# A nanobody against a TrmB family regulator

A tyrosine, with a broad ring for packing and a hydroxyl for hydrogen bonding, stands on a helix at the binding site of this target. The protein is a TrmB family transcriptional regulator from Salinigranum, possibly just one domain of it, and the binder is a nanobody.

Target sequence: MTQLAAPTTQSTTVDPLPSAIDSASAKLVYLYLDTVGPTTITELSAALDMRMLGLYSVLDTLASDGLVDSEGETYFLA

Starting nanobody: QVQLQESGGGLVQPGGSLRLSCAASGTNISIYDMGWYRQAPGKERELVASIYSDGITEYAESVEGRFTISRDNVKNTLYLQMNSLKPEDTAMYYCRDLGWTSWGQGTQVTVSS

Predicted structure:
Amino acid sequence: MTQLAAPTTQSTTVDPLPSAIDSASAKLVYLYLDTVGPTTITELSAALDMRMLGLYSVLDTLASDGLVDSEGETYFLA
Amino acid sequence: QVQLQESGGGLVQPGGSLRLSCAASGTNISIYDMGWYRQAPGKERELVASIYSDGITEYAESVEGRFTISRDNVKNTLYLQMNSLKPEDTAMYYCRDLGWTSWGQGTQVTVSS
């Protein structure tokens, strides 16, 4: 029952973030998409309590780095 | 095919005003999230004003209180009213659907004494 073994290769939280992500807002958005999967801009805004203007800016940066893609109004990890 | 054409830029003194226009064809822009970006030489593009499909507007801190985004559904045109212009507002200005990746030619705004 008590499993004190070193954590497996599976973290109980999230995988390490790509080193290319260097802002807190970008890390939060990336982590959310990694955890939840495809999400719309309005869902991201509500979930992360971020203004849509800032989200569009962050998503533009993540997309230019090849880390995020979109289809319609839905964003997801590339 | 949606086409966007920016206009209205020019040379203005600090403290002056300009109104930029973005004429659209091929779709009704009122159903999209639209915005104005700017890019100064050697800098990355910056989203400075947005108007969403539900009519809500947002602004970057650097321009809030000075810039106003709006649209005219009859003319299918997006506007950016820029007041109290500063030298740091000097840039090429672009309009775009916020979900798109393509860019037009832009319109130059130069604020210089």
């Amino acid at each position: 029952m008590t499993q004190l073994a070193a954590p497996t290769t599976q973290s109980t939280t999230v995988d390490p973030l790509p080193s290319a992500i260097d802002s807190a807002s970008a890390k939060l958005v990336y982590l959310y998409l990694d955890t939840v999967g495809p999400t719309t801009i309005t869902e991201l805004s509500a979930a992360l309590d971020m203004r849509m203007l800032g989200l569009y800016s962050v998503l533009d940066t993540l997309a230019s780095d090849g880390l995020v893609d979109s289809e319609g109004e839905t964003y997801f990890l590339a | 095919q949606v086409q966007l054409q920016e206009s209205g830029g020019g040379l203005v003194q600090p403290g002056g005003s300009l109104r930029l226009s973005c004429a659209a064809s091929g779709t009704n822009i009122s159903i999209y999230d639209m915005g104005w970006y700017r890019q100064a030489p050697g800098k990355e593009r910056e989203l400075v004003a947005s108007i969403y499909s539900d009519g809500i507007t947002e602004y970057a801190e650097s321009v809030e209180g000075r810039f106003t985004i709006s649209r005219d559904n009859v003319k299918n045109t997006l506007y950016l009213q820029m007041n109290s212009l500063k030298p740091e507002d000097t840039a090429m200005y672009y309009c775009r659907d916020l979900g798109w990746t393509s860019w037009g030619q832009g319109t130059q705004v130069t604020v210089s004494s």

All structures and binding outcomes here are computed, and none is measured. Residues are numbered sequentially along each chain, without an antibody numbering scheme. Every mutation is in the binder, and each variant is compared with its parent, the best design so far.

## CDR1 and CDR2 at the target's helix

What happens with phenylalanine in place of Glu58, in CDR2? The variant is predicted to bind much more weakly. Glu58 packs against the target's Arg51 and Leu53 and hydrogen-bonds to the backbone of its Met52 and Leu53. Phenylalanine cannot make those bonds, which may be why no reliable binding pose emerges.

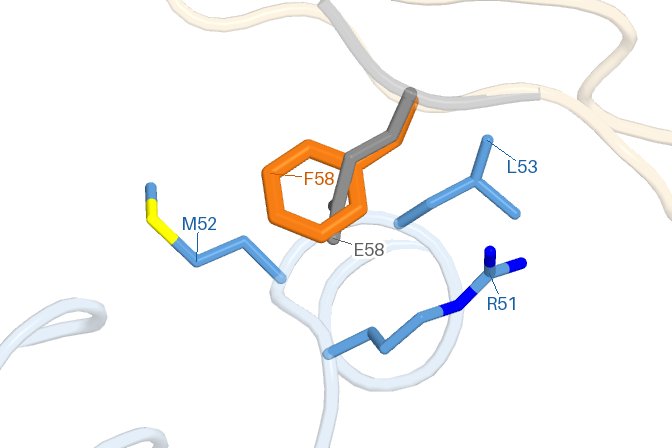
Phenylalanine replaces Glu58 near Arg51, Met52 and Leu53, overlaid on the parent's pose, with the old side chain gray, the new one orange and target residues blue. Each close-up shows one of several predicted models, with close polar atoms joined by dashes; the text follows the consensus of the predictions, so the two can differ.

How does methionine fare in place of Asp33, in CDR1? It is predicted to be strongly deleterious, and the binder's placement becomes uncertain. Asp33 touches and hydrogen-bonds to the target's Tyr56, a polar role that methionine's greasy chain probably cannot fill.

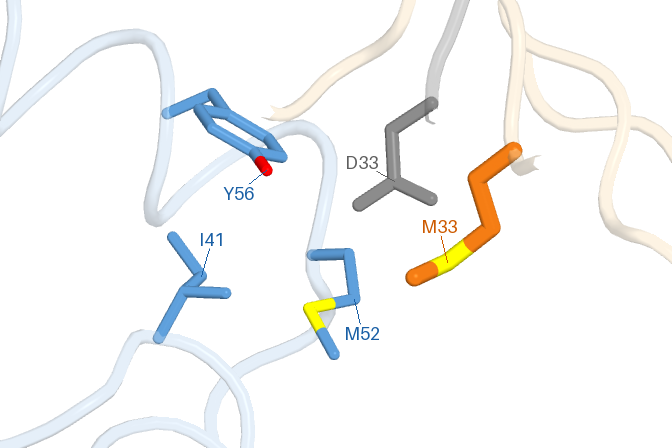
Methionine replaces Asp33 near the target's Ile41, Met52 and Tyr56.

What about tyrosine in place of Ser50, valine in place of Tyr52 and glutamine in place of Tyr59? This CDR2 variant is predicted to bind more weakly and has no dependable pose. Ser50 and Tyr59 only graze the target's Leu53, whereas Tyr52 packs against the target's Met52 and Tyr56 and hydrogen-bonds to its Leu53 backbone. Losing that ring is a plausible cause, though the three effects cannot be separated.

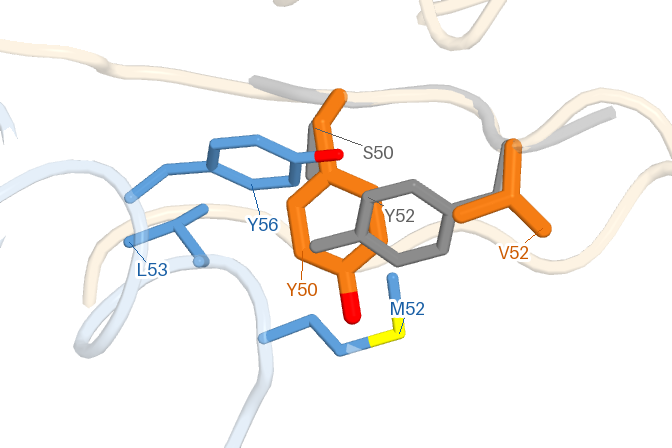
Valine at 52 and tyrosine at 50 are overlaid on the parent's pose near the target's Met52, Leu53 and Tyr56.

What does isoleucine in place of Tyr52 do alone? Weaker binding is predicted, again without a clear pose. Isoleucine is hydrophobic but has neither the ring nor the hydroxyl, suggesting that greasiness is not enough against the target's Met52 and Tyr56.

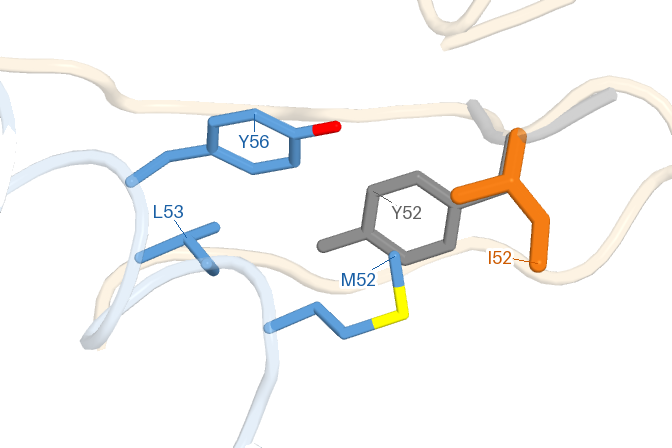
Isoleucine replaces Tyr52, overlaid on the parent's pose beside the target's Met52, Leu53 and Tyr56.

## Across the three CDR loops

Does isoleucine in place of Asn28 matter? The mutation is predicted to be roughly neutral. Neither side chain makes lasting contact with the target from this part of CDR1, and the parent keeps Asn28.

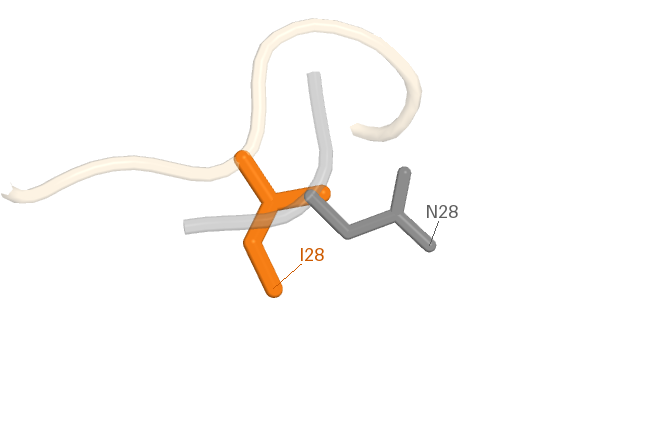
Isoleucine replaces Asn28, with no target residue close enough to draw.

What follows from phenylalanine in place of Tyr52 and lysine in place of Leu98? The pair is predicted to be strongly deleterious, leaving no credible pose. Phenylalanine lacks the hydroxyl for bonding to the target's Leu53 backbone, while lysine brings a charge to where CDR3's Leu98 rests on the target's Tyr56. Either could be responsible.

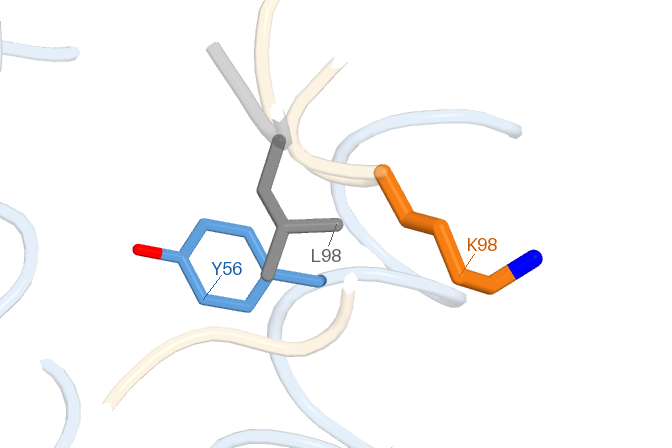
Lysine replaces Leu98 beside the target's Tyr56.

How does asparagine in place of Asp33 compare? It is predicted to bind more tightly, and this variant becomes the parent. Asparagine keeps the hydrogen bond to the target's Tyr56, though the packing there drops away. It has aspartate's shape without the negative charge, which may suit a position near the target's acidic Glu73.

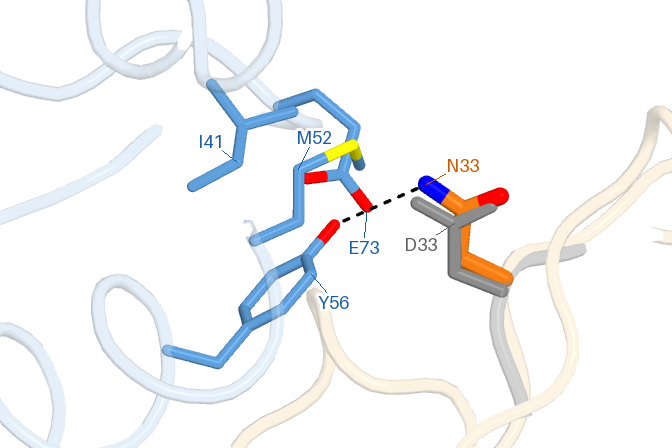
Asparagine replaces Asp33 among the target's Ile41, Met52, Tyr56 and Glu73.

What comes of threonine in place of Ser50, arginine in place of Tyr52 and valine in place of Tyr59? Predicted binding is much weaker, and the pose shifts. Thr50 gains packing on the target's Leu53 and Tyr56, and Val59 keeps the parent's backbone bond to the target's Arg51. However, Arg52 retains only the contact with the target's Met52, and Glu58 loses its bond to that residue's backbone. The new packing apparently cannot offset these losses.

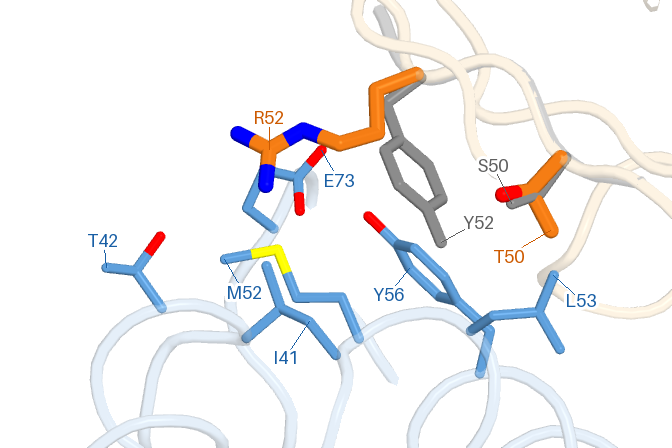
Arginine at 52 and threonine at 50 appear near the target's Met52, Leu53 and Tyr56, with the parent laid onto the new pose.

What is the effect of isoleucine in place of Tyr59, threonine in place of Gly99 and arginine in place of Trp100? Together they are predicted to be beneficial, and all three pass into the parent. Gly99 only brushes the target, while Thr99 packs against its Gly72 and Glu73. Ile59 preserves the backbone bond to the target's Arg51, and position 100 has no stable contact before or after. The added packing is a likely contributor, but no variant tests it alone.

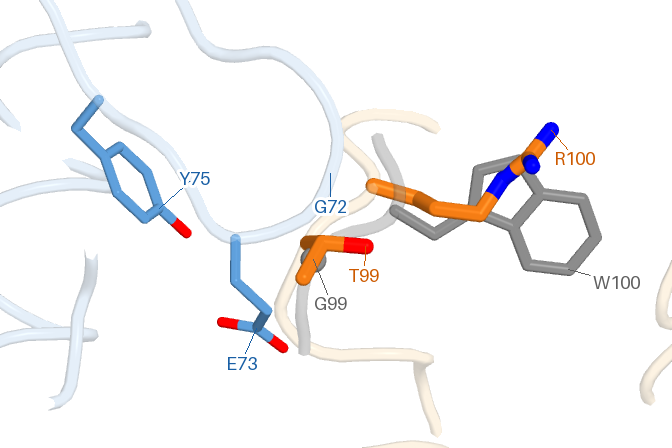
Threonine at 99 and arginine at 100 are shown with the target's Gly72, Glu73 and Tyr75.

What about aspartate in place of Glu58 with isoleucine in place of Thr99? The variant is predicted to bind far more weakly. Ile99 still packs on the target's Gly72 and Glu73. Asp58 keeps the salt bridge that Glu58 now makes with the target's Arg51, but loses both bonds to the target's backbone, and framework Tyr37 stops packing on the target's Asp60. Aspartate is one carbon shorter, so reach may matter as well as charge.

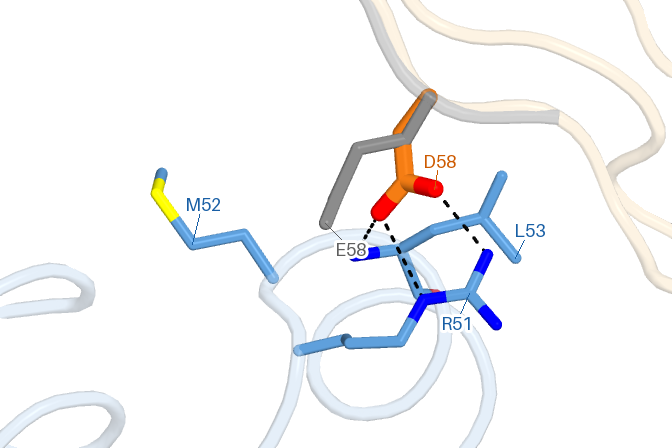
Aspartate replaces Glu58 beside the target's Arg51, Met52 and Leu53.

## Positions near the target's Met52 and Tyr56

How do phenylalanine in place of Asn33, tryptophan in place of Ser50 and leucine in place of Ile59 fare? They are predicted to be strongly deleterious, with no trustworthy pose. In this parent, Asn33 hydrogen-bonds to the target's Tyr56 and Glu73, which phenylalanine cannot do. Tryptophan may also crowd the target's Leu53, while leucine should still allow the backbone bond at 59.

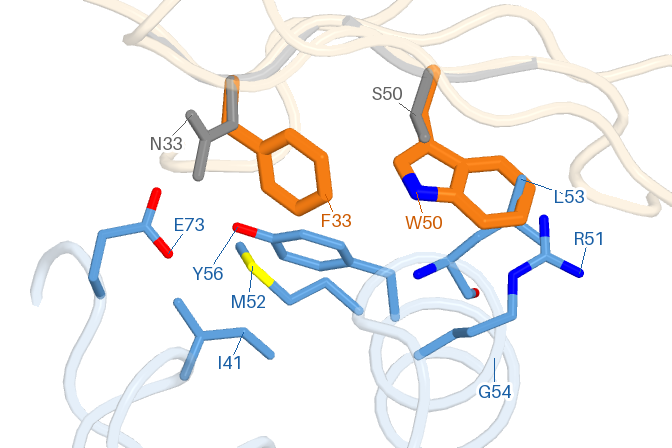
Phenylalanine at 33 and tryptophan at 50 are overlaid on the parent's pose near the target's Met52, Leu53, Tyr56 and Glu73.

What does serine in place of Asn33 do? Much weaker binding is predicted. Both hydrogen bonds, to the target's Tyr56 and Glu73, disappear, and serine holds no contact of its own. It is polar but probably too short.

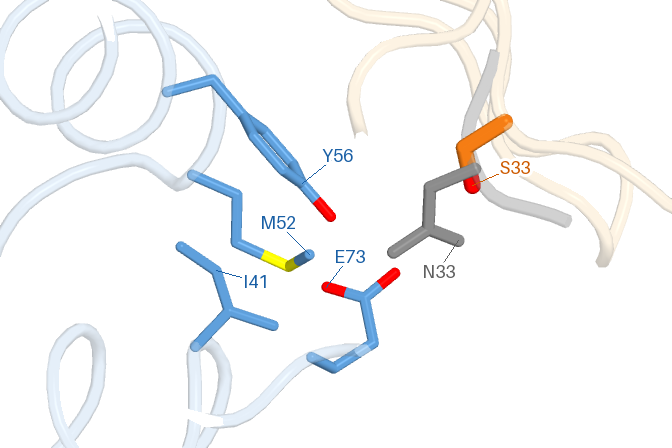
Serine replaces Asn33 near the target's Ile41, Met52, Tyr56 and Glu73.

And arginine in place of Tyr52, this time alone? It is predicted to bind much more weakly, and no convincing pose remains. A flexible, charged chain seems a poor substitute for a flat ring that packs on the target's Met52 and Tyr56 while bonding to the backbone.

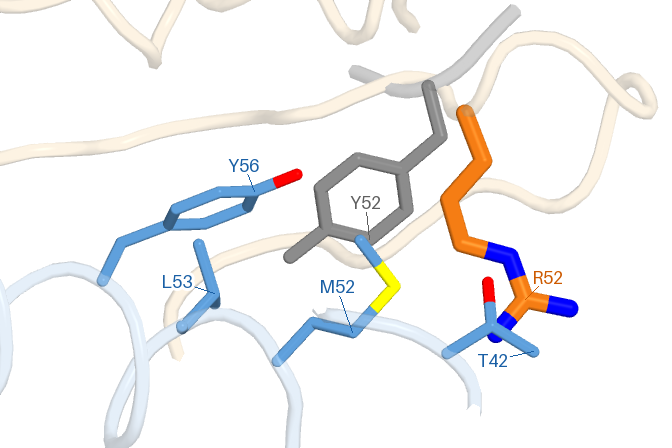
Arginine replaces Tyr52 near the target's Thr42, Met52, Leu53 and Tyr56.

What happens with leucine in place of Ser50, serine in place of Tyr52 and alanine in place of Leu98? The set is predicted to be strongly deleterious, and the binder shifts. Leu50 packs on the target's Met52, Leu53 and Tyr56, Ala98 still touches that tyrosine and adds a backbone bond to it, and CDR1 and Tyr37 find new contacts. Yet Ser52 touches only the target's Met52, Asn33 loses both hydrogen bonds, and Tyr37 no longer packs on the target's Asp60. The new contacts seem worth less than the old.

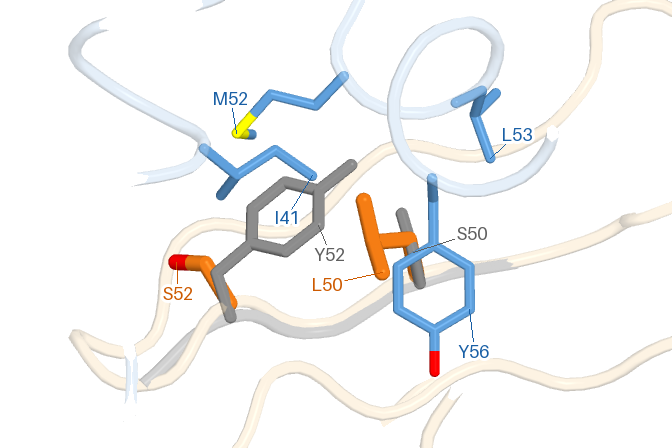
Serine at 52 and leucine at 50 appear near the target's Ile41, Met52, Leu53 and Tyr56, with the parent laid onto the new pose.

## CDR2 and CDR3

What do threonine in place of the binder's Ile56 and serine in place of Thr101 bring? The variant is predicted to bind more tightly and becomes the parent. Neither position holds a contact before or after, so the contacts do not explain the gain.

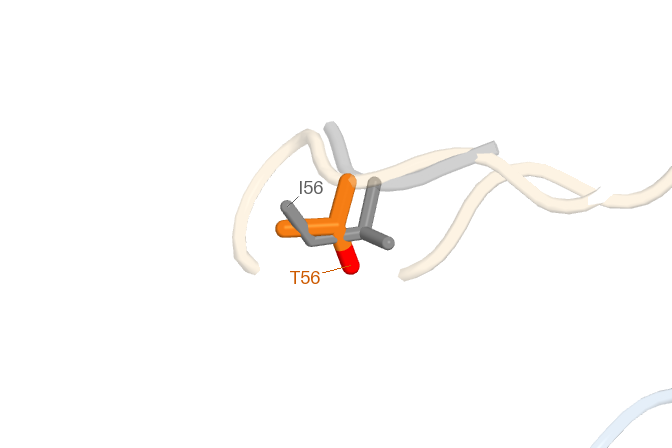
Threonine replaces the binder's Ile56, with no target residue near enough to show.

How about leucine in place of Ser50, threonine in place of Arg96 and methionine in place of Arg100? Binding is predicted to be far weaker. Leu50 again packs on the target's Met52, Leu53 and Tyr56, and position 100 stays out of contact. Thr96 gives up the salt bridge to the target's Asp60, although framework Arg45 forms one instead. Tyr37, Tyr52 and Ile59 all lose hydrogen bonds to the target, perhaps through crowding at 50, the loss of Arg96, or both.

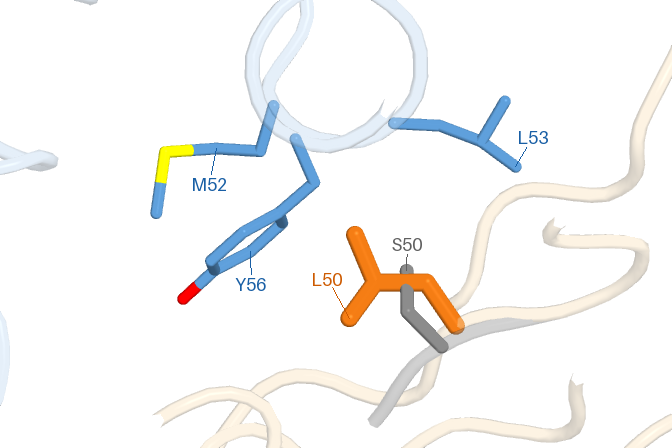
Leucine replaces Ser50 beside the target's Met52, Leu53 and Tyr56.

What results from glutamine in place of Glu58, glycine in place of Leu98 and proline in place of Arg100? The combination is predicted to be strongly deleterious and yields no reliable pose. Glutamine cannot form the salt bridge to the target's Arg51, glycine removes the side chain resting on the target's Tyr56, and proline may reshape CDR3. Their shares are unknown.

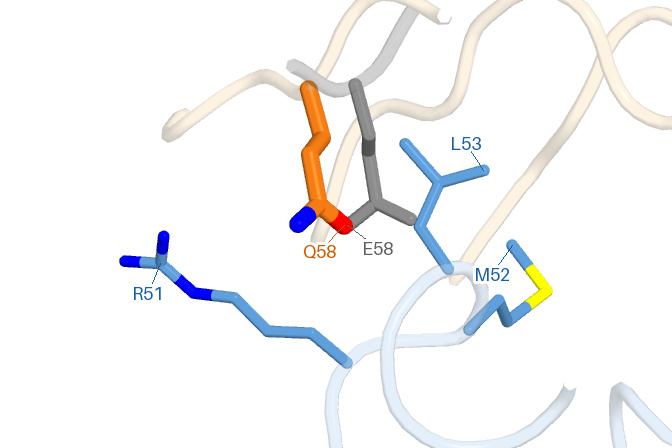
Glutamine replaces Glu58 near the target's Arg51, Met52 and Leu53.

What does isoleucine in place of Glu58 do? It is predicted to bind much more weakly, with the pose unresolved. Isoleucine offers neither a charge for the target's Arg51 nor acceptors for the Met52 and Leu53 backbone. All four replacements at 58 suggest a need for a carboxylate with glutamate's reach.

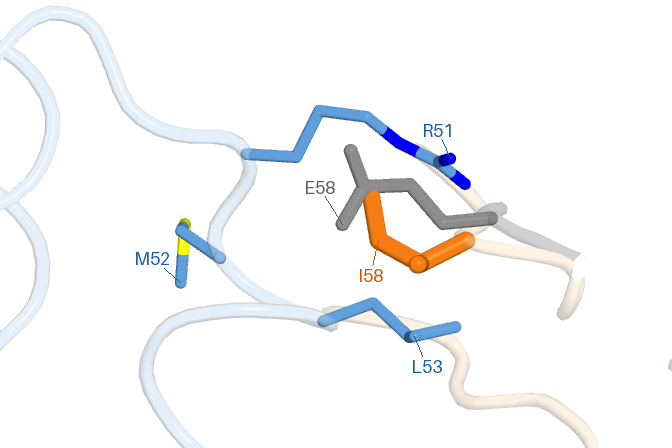
Isoleucine replaces Glu58, overlaid on the parent's pose beside the target's Arg51, Met52 and Leu53.

## What this target wants

The best design carries Asn33, Thr56, Ile59, Thr99, Arg100 and Ser101. It has a confidently modelled interface and is predicted to bind much more tightly than the starting nanobody.

Final nanobody: QVQLQESGGGLVQPGGSLRLSCAASGTNISIYNMGWYRQAPGKERELVASIYSDGTTEIAESVEGRFTISRDNVKNTLYLQMNSLKPEDTAMYYCRDLTRSSWGQGTQVTVSS

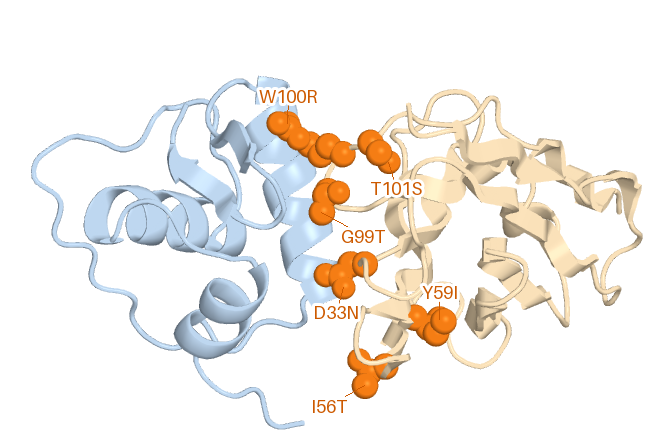
The final complex shows the target in pale blue, the binder in pale orange and side chains that differ from the start as orange spheres.

The predictions favor glutamate at binder position 58, pairing with the target's Arg51 and bonding to its Met52 and Leu53 backbone. They favor tyrosine at 52 for both packing and hydrogen bonding, and the neutral amide of asparagine at 33, facing the target's Tyr56.

Other support is less directly tested. Leu98 and framework Leu47 pack on the target's Tyr56, Arg96 and Tyr37 hold its Asp60, and Thr99 rests against its Gly72 and Glu73. Position 59 bonds through its backbone and seems to allow more than one side chain.

The predictions argue against hydrophobic or shorter residues at 33 and 58, and against replacing Tyr52. Enlarging Ser50 also looks risky, though it is only tried alongside other mutations. On this surface, extra packing does not appear to repay the loss of well-placed hydrogen bonds.